# Reading a nanobody interface on a SPOR domain

One tyrosine sits at the heart of this site, and the binder reaches it from several directions at once. It offers a broad aromatic face and a polar hydroxyl, so both greasy and hydrogen-bonding side chains can use it. The target is a SPOR domain-containing protein, and the binder is a nanobody. Every structure and every binding outcome here came from a prediction model; nothing was measured, so real binding remains unknown.

Target sequence: MDTKPIRVDYMNGDYNNAYDLITEAGVKIVYKTVAGVEPYHATIHLGTVEDQDEATKLLEESGIGWSLPTPFY

Starting nanobody: QVQLQESGGGLVQAGGSLRLSCAASGSISSLDLMGWYRQAPGKLRELVAAIDRSGKTYYADSVKGRFTISRDNAKNTVYLQMNSLKAEDTAVYYCNALIVVRGDFDPYWGQGTQVTVSS

Co-folded model of the target and the binder:
Amino acid sequence: MDTKPIRVDYMNGDYNNAYDLITEAGVKIVYKTVAGVEPYHATIHLGTVEDQDEATKLLEESGIGWSLPTPFY
Amino acid sequence: QVQLQESGGGLVQAGGSLRLSCAASGSISSLDLMGWYRQAPGKLRELVAAIDRSGKTYYADSVKGRFTISRDNAKNTVYLQMNSLKAEDTAVYYCNALIVVRGDFDPYWGQGTQVTVSS
Repeated sequence: MDTKPIRVDYMNGDYNNAYDLITEAGVKIVYKTVAGVEPYHATIHLGTVEDQDEATKLLEESGIGWSLPTPFY
Repeated sequence: QVQLQESGGGLVQAGGSLRLSCAASGSISSLDLMGWYRQAPGKLRELVAAIDRSGKTYYADSVKGRFTISRDNAKNTVYLQMNSLKAEDTAVYYCNALIVVRGDFDPYWGQGTQVTVSS
């Protein structure tokens, strides 16, 4: 039930580029969210660690910045 | 649902100007951010300019001082005034609109309009 998240910047275009790369590679996105205010962080939720690893590899190969969201404690 | 209709692209000599328009229709009262992005062959799509609900504007460093984004709320249209055009500005320009609902979101894209700057 847990998803594996990747955070990217929406406004600079990284989200759209990331979305295209991930989906064109056949990796399924479970859901996504975005902050509706600056800096417009988008979070892509993937189903497995393997999907997350593949997605981040694709982003790194294309020069797209990403991070892991900070969990609440 | 939001539909975006772009216009204003074309061929222009370096140093010239163009004005792009993006008319939005449909469920447009909830738009959070509108903007222009561009993509040259072999490159990723990149931000050119954006304008948020409050009217705050954002620009890529490469276009600051040359391009101006604005919004006409009566026409539900966003404009990009492009001055002092350079060959490096050659790309397909896409209009984008973002609607955010309780953290979920829907990005909307136009079909793109070609801008070609000749030397």

## The starting interface

Numbering simply ran along each chain, with no antibody scheme. The tyrosine was the target's Y10. Around it lay the target's M11 and Y40, a strand running through K32, T33 and V34, and the acidic E38.

In the starting design, the binder's L33, in CDR1, nestled among Y10, M11 and Y40. From CDR3, N96 hydrogen-bonded to Y10, L98 lay against Y10 and Y40, and P107 covered Y10 too. F105 spread its ring over Y10, Y15 and the strand, while its backbone hydrogen-bonded to K32. In CDR2, K56 formed a salt bridge with E38, and Y58 covered M11 and E38. The framework's L44, R45, L47 and W109 held the edge near N12, N16, N17 and I64.

Each trial made several swaps to the best design so far, the baseline. Swaps made together share one outcome, so no single one can claim it.

## The CDR1 leucine and the CDR3 tip

Trial 1 combined L33F/D52N/G103A. It was predicted to destabilize the complex, so the start remained the baseline. F33 touched the same three target residues as L33, and N52 still only grazed Y40. A103 lost G103's light touch on the strand. Nearby, F105 let go of K32 and T33, although the binder's D106 gained a salt bridge with K32. One inference is size: a phenylalanine ring may fit less easily where a leucine had sat.

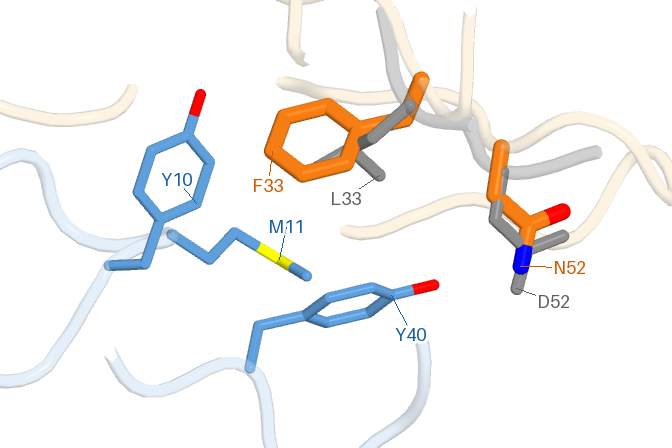
Close-up of L33F and D52N, with the old side chains in gray, the new ones in orange and the target's Y10, M11 and Y40 in blue. Dashes in these pictures mark polar contacts in a single prediction; the text follows the consensus of the predictions, so the two can differ.

Trial 2 brought D32T/G103V/F105D. The modelled interaction got weaker, and the baseline stood. T32 settled against G36, and V103 reached Y31. D105 hydrogen-bonded to the strand's backbone at K32 and V34, but the ring's cover over Y10 and Y15 was gone. A small, charged aspartate probably could not replace that greasy aromatic surface.

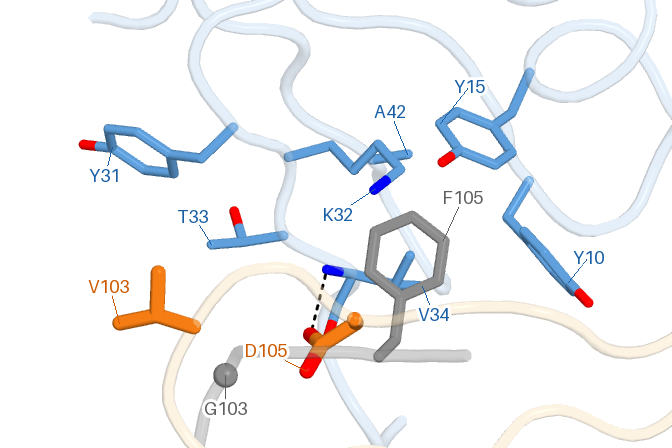
Close-up of F105D and G103V, with the target's Y10, Y15, Y31, K32, T33, V34 and A42.

Trial 3 tested L33A/V100T/D104A. This set was predicted to diminish binding, and it was not carried forward. A33 kept Y40 but lost Y10 and M11. T100 dropped V100's contacts with V34 and G36, and A104 lost a faint touch on K32. F105 also came away from both Y10 and Y15. The likely reason is lost greasy surface, since alanine is much smaller than leucine.

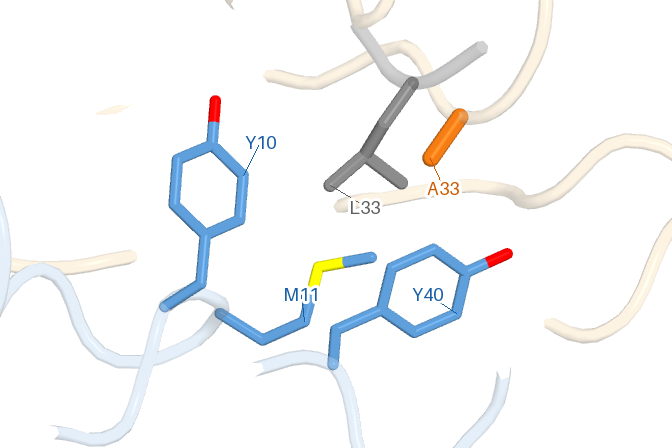
Close-up of L33A, with the target's Y10, M11 and Y40.

Trial 4 swapped in D104E/F105Q/P107E. The complex was predicted to be less stable, leaving the baseline unchanged. E107 looked busy: it hydrogen-bonded to Y10, touched Y15 and formed a salt bridge with K32. Q105, however, kept only a hydrogen bond to the backbone of G36, where F105 had covered two tyrosines and the strand. A plausible reading is that the new polar contacts did not repay the lost aromatic packing.

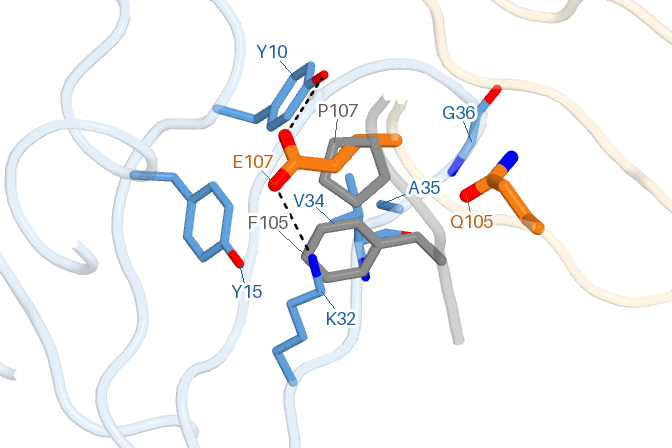
Close-up of F105Q and P107E, the old binder laid onto the new pose, with the target's Y10, Y15, K32, V34, A35 and G36.

Trial 5 returned to glutamine at that position, with D32Y/G103I/F105Q. Again the modelled interaction weakened, and the start stayed in place. Y32 rested on G36, and I103 merely brushed the strand. Q105 did little more, grazing K32 and V34. As before, a polar chain seems a poor stand-in for a ring beside Y10 and Y15.

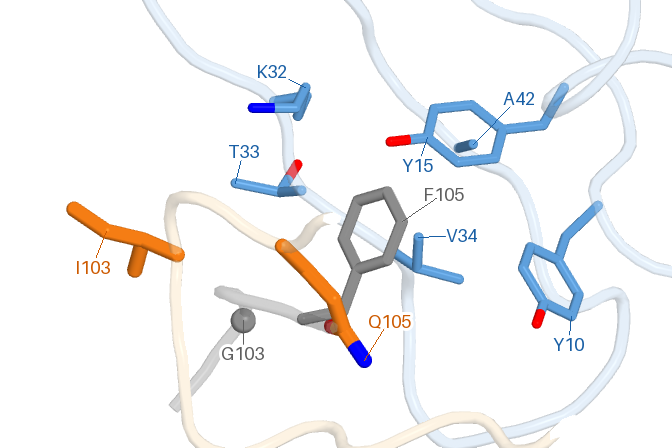
Close-up of F105Q and G103I, with the target's Y10, Y15, K32, T33, V34 and A42.

## The CDR2 pair and its CDR3 neighbors

Trial 6 joined K56H/Y58M/F105N. It was predicted to destabilize the complex strongly, and the baseline held. The model gave no pose firm enough to read, so only the old contacts can guide us. K56 had paired with E38, Y58 had covered M11 and E38, and F105 had filled the aromatic patch. Histidine is often uncharged, so the attraction to E38 may have faded.

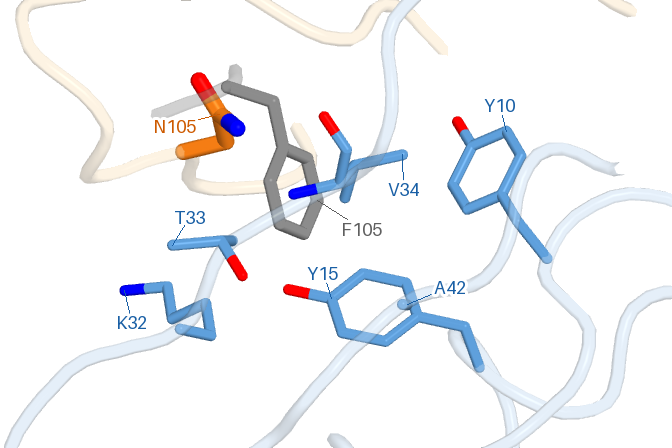
Close-up of F105N, with the target's Y10, Y15, K32, T33, V34 and A42.

Trial 7 put together Y58H/N96L/G103D. Predicted binding fell sharply, and nothing was kept. The pose was again too uncertain to interpret. Before the swaps, Y58 had lain over M11 and E38, N96 had hydrogen-bonded to Y10, and G103 had skimmed the strand. A leucine side chain cannot make a hydrogen bond, which may be part of the cost.

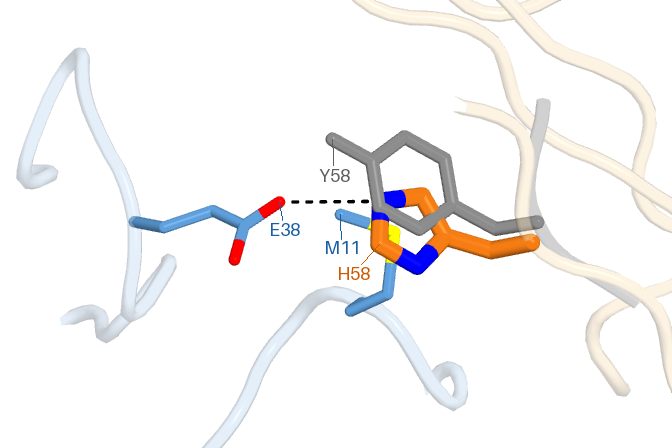
Close-up of Y58H, with the target's M11 and E38.

Trial 8 carried L33M/K56V/D104Y. The modelled interaction became much weaker, so the baseline did not move. With no trustworthy pose, the fates of M33 and Y104 stayed unclear. The chemistry at position 56 is plainer: valine has no charge with which to answer E38, and losing that salt bridge probably hurt.

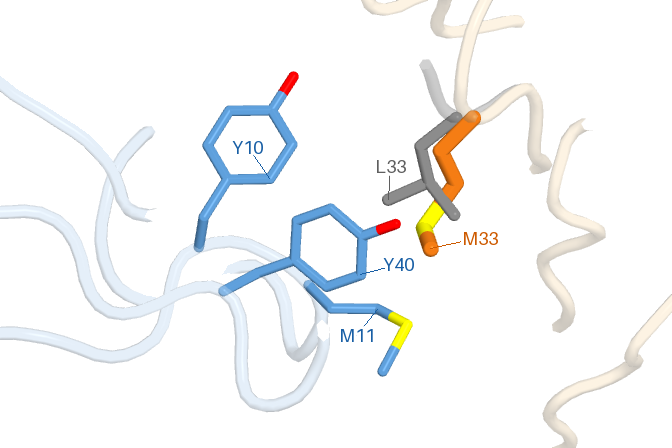
Close-up of L33M, the variant laid onto the earlier design's pose, with the target's Y10, M11 and Y40.

Trial 9 tried L33A/K56I/P107H. It was predicted to diminish binding severely, and the start survived once more. No reliable arrangement emerged for A33, I56 or H107. Isoleucine, like valine, is uncharged, so the same loss opposite E38 is a reasonable suspect. L33 and P107 had also both touched Y10, and their replacements may have contributed.

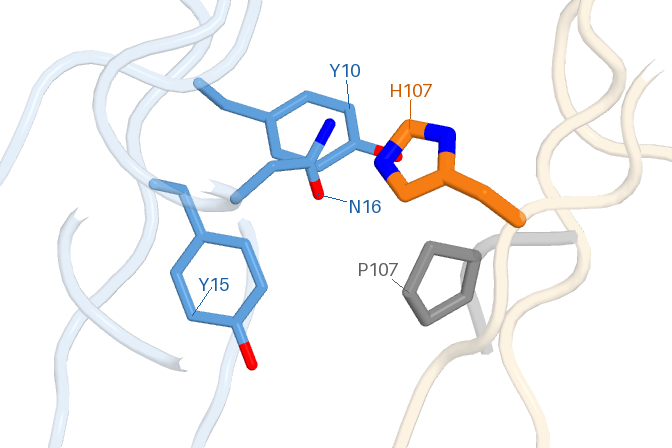
Close-up of P107H, with the target's Y10, Y15 and N16.

## The CDR3 flank beside Y10

Trial 10 made the swaps D32N/V101R/P107D. It was predicted to stabilize the complex, and all three became part of the new baseline. N32 grazed G36 and Y40 just as D32 had, R101 made no steady contact with the target, and D107 still lay against Y10. L98 added a contact with V34. These changes are too modest to explain the gain.

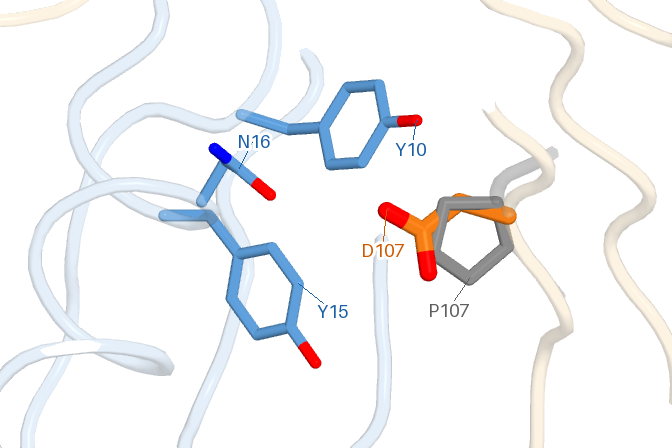
Close-up of P107D, with the target's Y10, Y15 and N16.

Trial 11 built on that with N96Q/L98F/D107E. Predicted binding dropped steeply, and the trial 10 design was retained. The pose could not be trusted. Beforehand, N96 had hydrogen-bonded to Y10, L98 had touched Y10, V34 and Y40, and D107 had covered Y10. Every new side chain was larger than the old one, so crowding around Y10 is a fair guess.

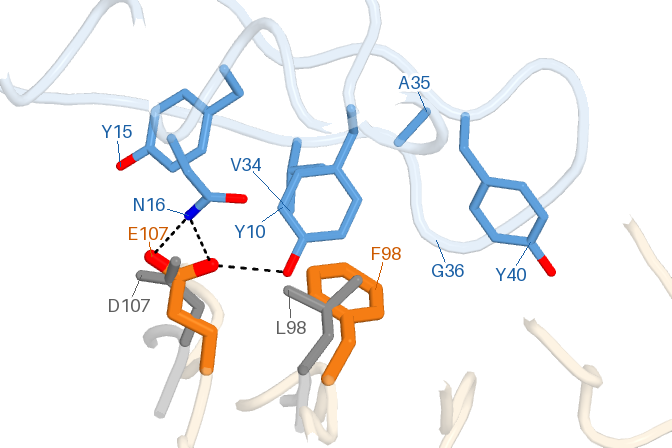
Close-up of L98F and D107E, with the target's Y10, Y15, N16, V34, A35, G36 and Y40.

Trial 12 introduced D52Y/Y58T/A97W. The complex was predicted to be far less stable, and the baseline stayed. Y52 did reach M11, E38 and Y40, but T58 only skimmed M11, and W97 found no steady target contact. Elsewhere, L98 left V34, V100 left G36 and F105 left Y10. Threonine is probably too small to give the cover that Y58's ring had given.

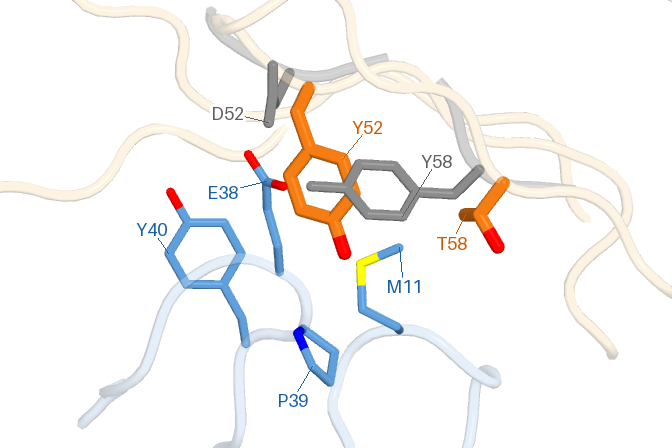
Close-up of D52Y and Y58T, with the target's M11, E38, P39 and Y40.

## Behind the contact surface, and back to the core

Trial 13 held M34L/S54G/R102N. It was predicted to boost binding, and the baseline moved forward with all three. None of these positions touched the target steadily, before or after. D107 gained a hydrogen bond to Y10, yet V100 lost V34, and F105 lost both Y10 and its backbone hydrogen bond to K32. The contacts do not account for the improvement.

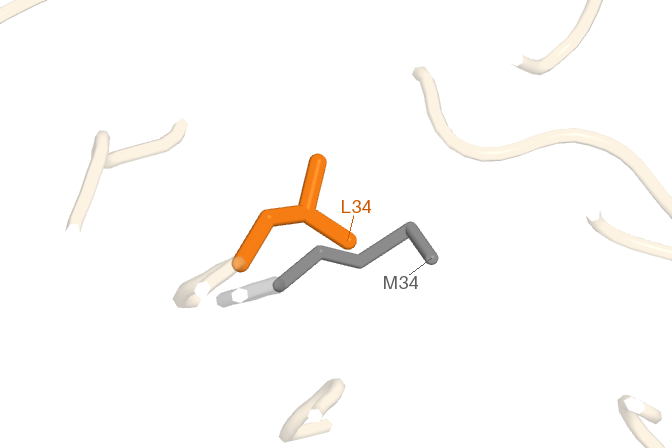
Close-up of M34L, where no target residue is close enough to be drawn.

Trial 14 set L33D/F105Y/D107V against that new baseline. The modelled interaction became far weaker, and the swaps were dropped. No dependable pose came back. L33 had sat among Y10, M11 and Y40, F105 had covered Y15 and the strand, and D107 had hydrogen-bonded to Y10. Placing a charged aspartate in L33's greasy setting is the likeliest trouble, though the set cannot be untangled.

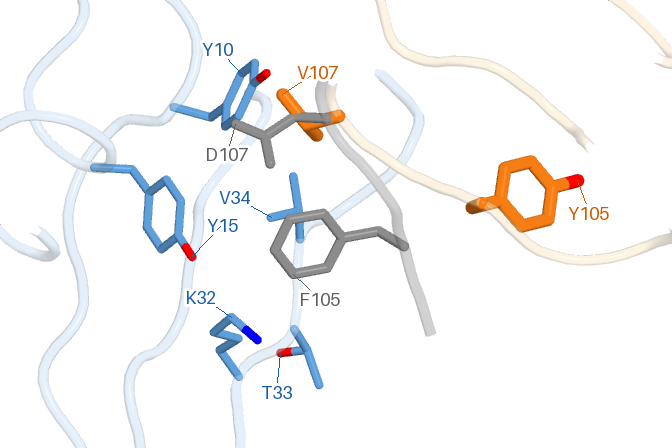
Close-up of F105Y and D107V, the variant laid onto the earlier design's pose, with the target's Y10, Y15, K32, T33 and V34.

Trial 15 offered L33Y/L98M/D107F. It was predicted to destabilize the complex greatly, so the trial 13 design remained the baseline. Y33 and M98 touched the same target residues as the leucines they replaced. F107 exchanged Y10 for Y15. Around them, N32 lost a hydrogen bond to the backbone of G36, A50 left M11 and V100 left G36. The bulky new rings may have disturbed these neighbors.

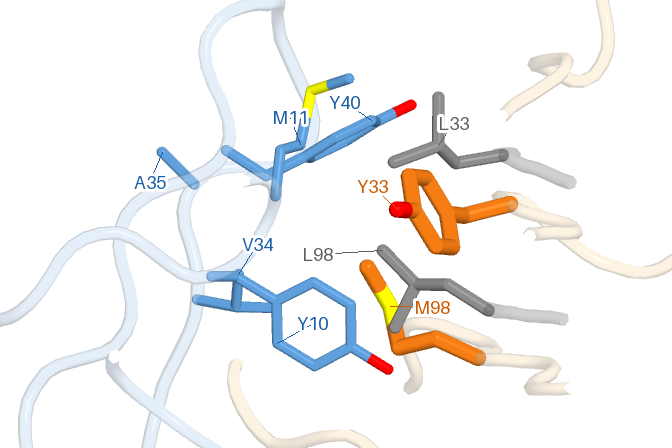
Close-up of L33Y and L98M, with the target's Y10, M11, V34, A35 and Y40.

## The CDR2 ring and the CDR1 edge

Trial 16 paired Y58F with I99D/D107I. The modelled interaction got stronger, and the set became the baseline. F58 covered M11 and E38 just as Y58 had, without the hydroxyl. D99, like I99, stayed clear of the target. I107 gave up the hydrogen bond to Y10 but lay against both Y10 and Y15, while F105 left Y15. Greasy contact with two tyrosines may have repaid the lost polar one.

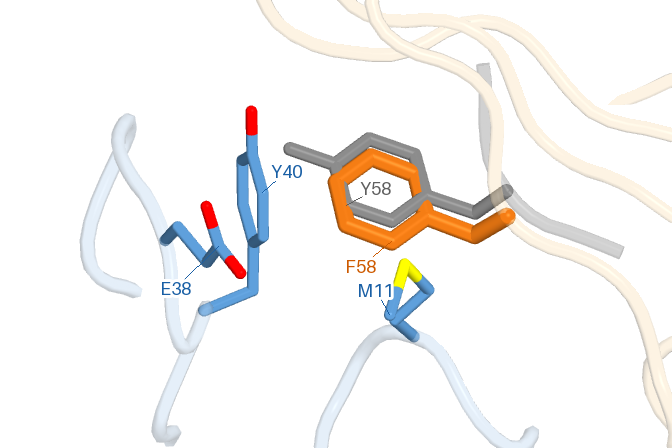
Close-up of Y58F, with the target's M11, E38 and Y40.

Trial 17 reversed two earlier swaps and added a third: N32D/F58Y/V100I. Predicted binding fell heavily, and the trial 16 design was kept. Y58 matched F58's contacts, and I100 added V34 to G36. D104 even formed a salt bridge with K32. But N32 had hydrogen-bonded to the backbone of G36 and, through its own backbone, to Y40; D32 only brushed Y40. Losing that neutral, polar anchor is one possible cause.

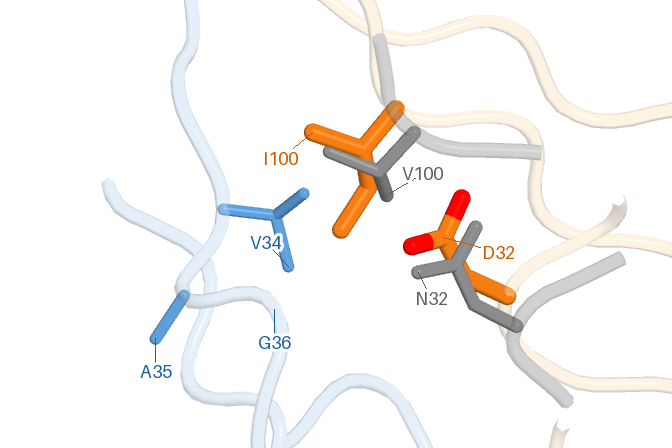
Close-up of V100I and N32D, with the target's V34, A35 and G36.

## The whole complex

The overall best was the design from trial 16, predicted to bind far better than the start, with a confidently modelled interface.

Final nanobody: QVQLQESGGGLVQAGGSLRLSCAASGSISSLNLLGWYRQAPGKLRELVAAIDRGGKTFYADSVKGRFTISRDNAKNTVYLQMNSLKAEDTAVYYCNALDVRNGDFDIYWGQGTQVTVSS

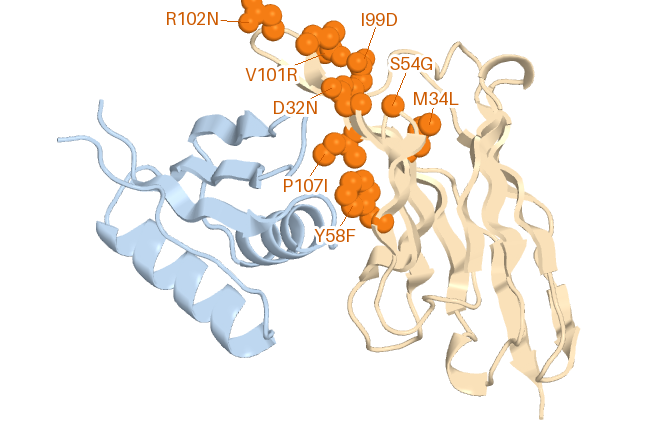
The whole final complex, with the target in pale blue, the binder in pale orange and the side chains that differ from the start shown as orange spheres.

## What this target wants from a binder

The predictions favor a greasy center around the target's Y10, with leucine at binder positions 33 and 98. Smaller, larger and charged replacements at 33 all appeared in losing sets, as did phenylalanine and methionine at 98. They also favor phenylalanine at 105, over the strand: aspartate, asparagine, glutamine and even tyrosine each came with a loss.

Opposite E38, they favor lysine at 56, since every uncharged or weakly charged substitute came with a large loss. Position 58 wants an aromatic ring over M11 and E38. Phenylalanine was in the best design, but tyrosine also served in earlier baselines.

Asparagine suits 96, beside Y10, and 32, near G36, where aspartate and asparagine traded places with opposite outcomes. Valine at 100 is the safer choice. Position 107 is harder to read: aspartate and isoleucine each joined a winning set, while glutamate, histidine, valine and phenylalanine joined losing ones.

What to avoid, then, is polar chains at 105, lost charge at 56 and extra bulk around Y10. Because swaps always came in groups, these remain leanings. Some gains also came with swaps that never touched the target, a reminder that contacts alone do not tell the whole story.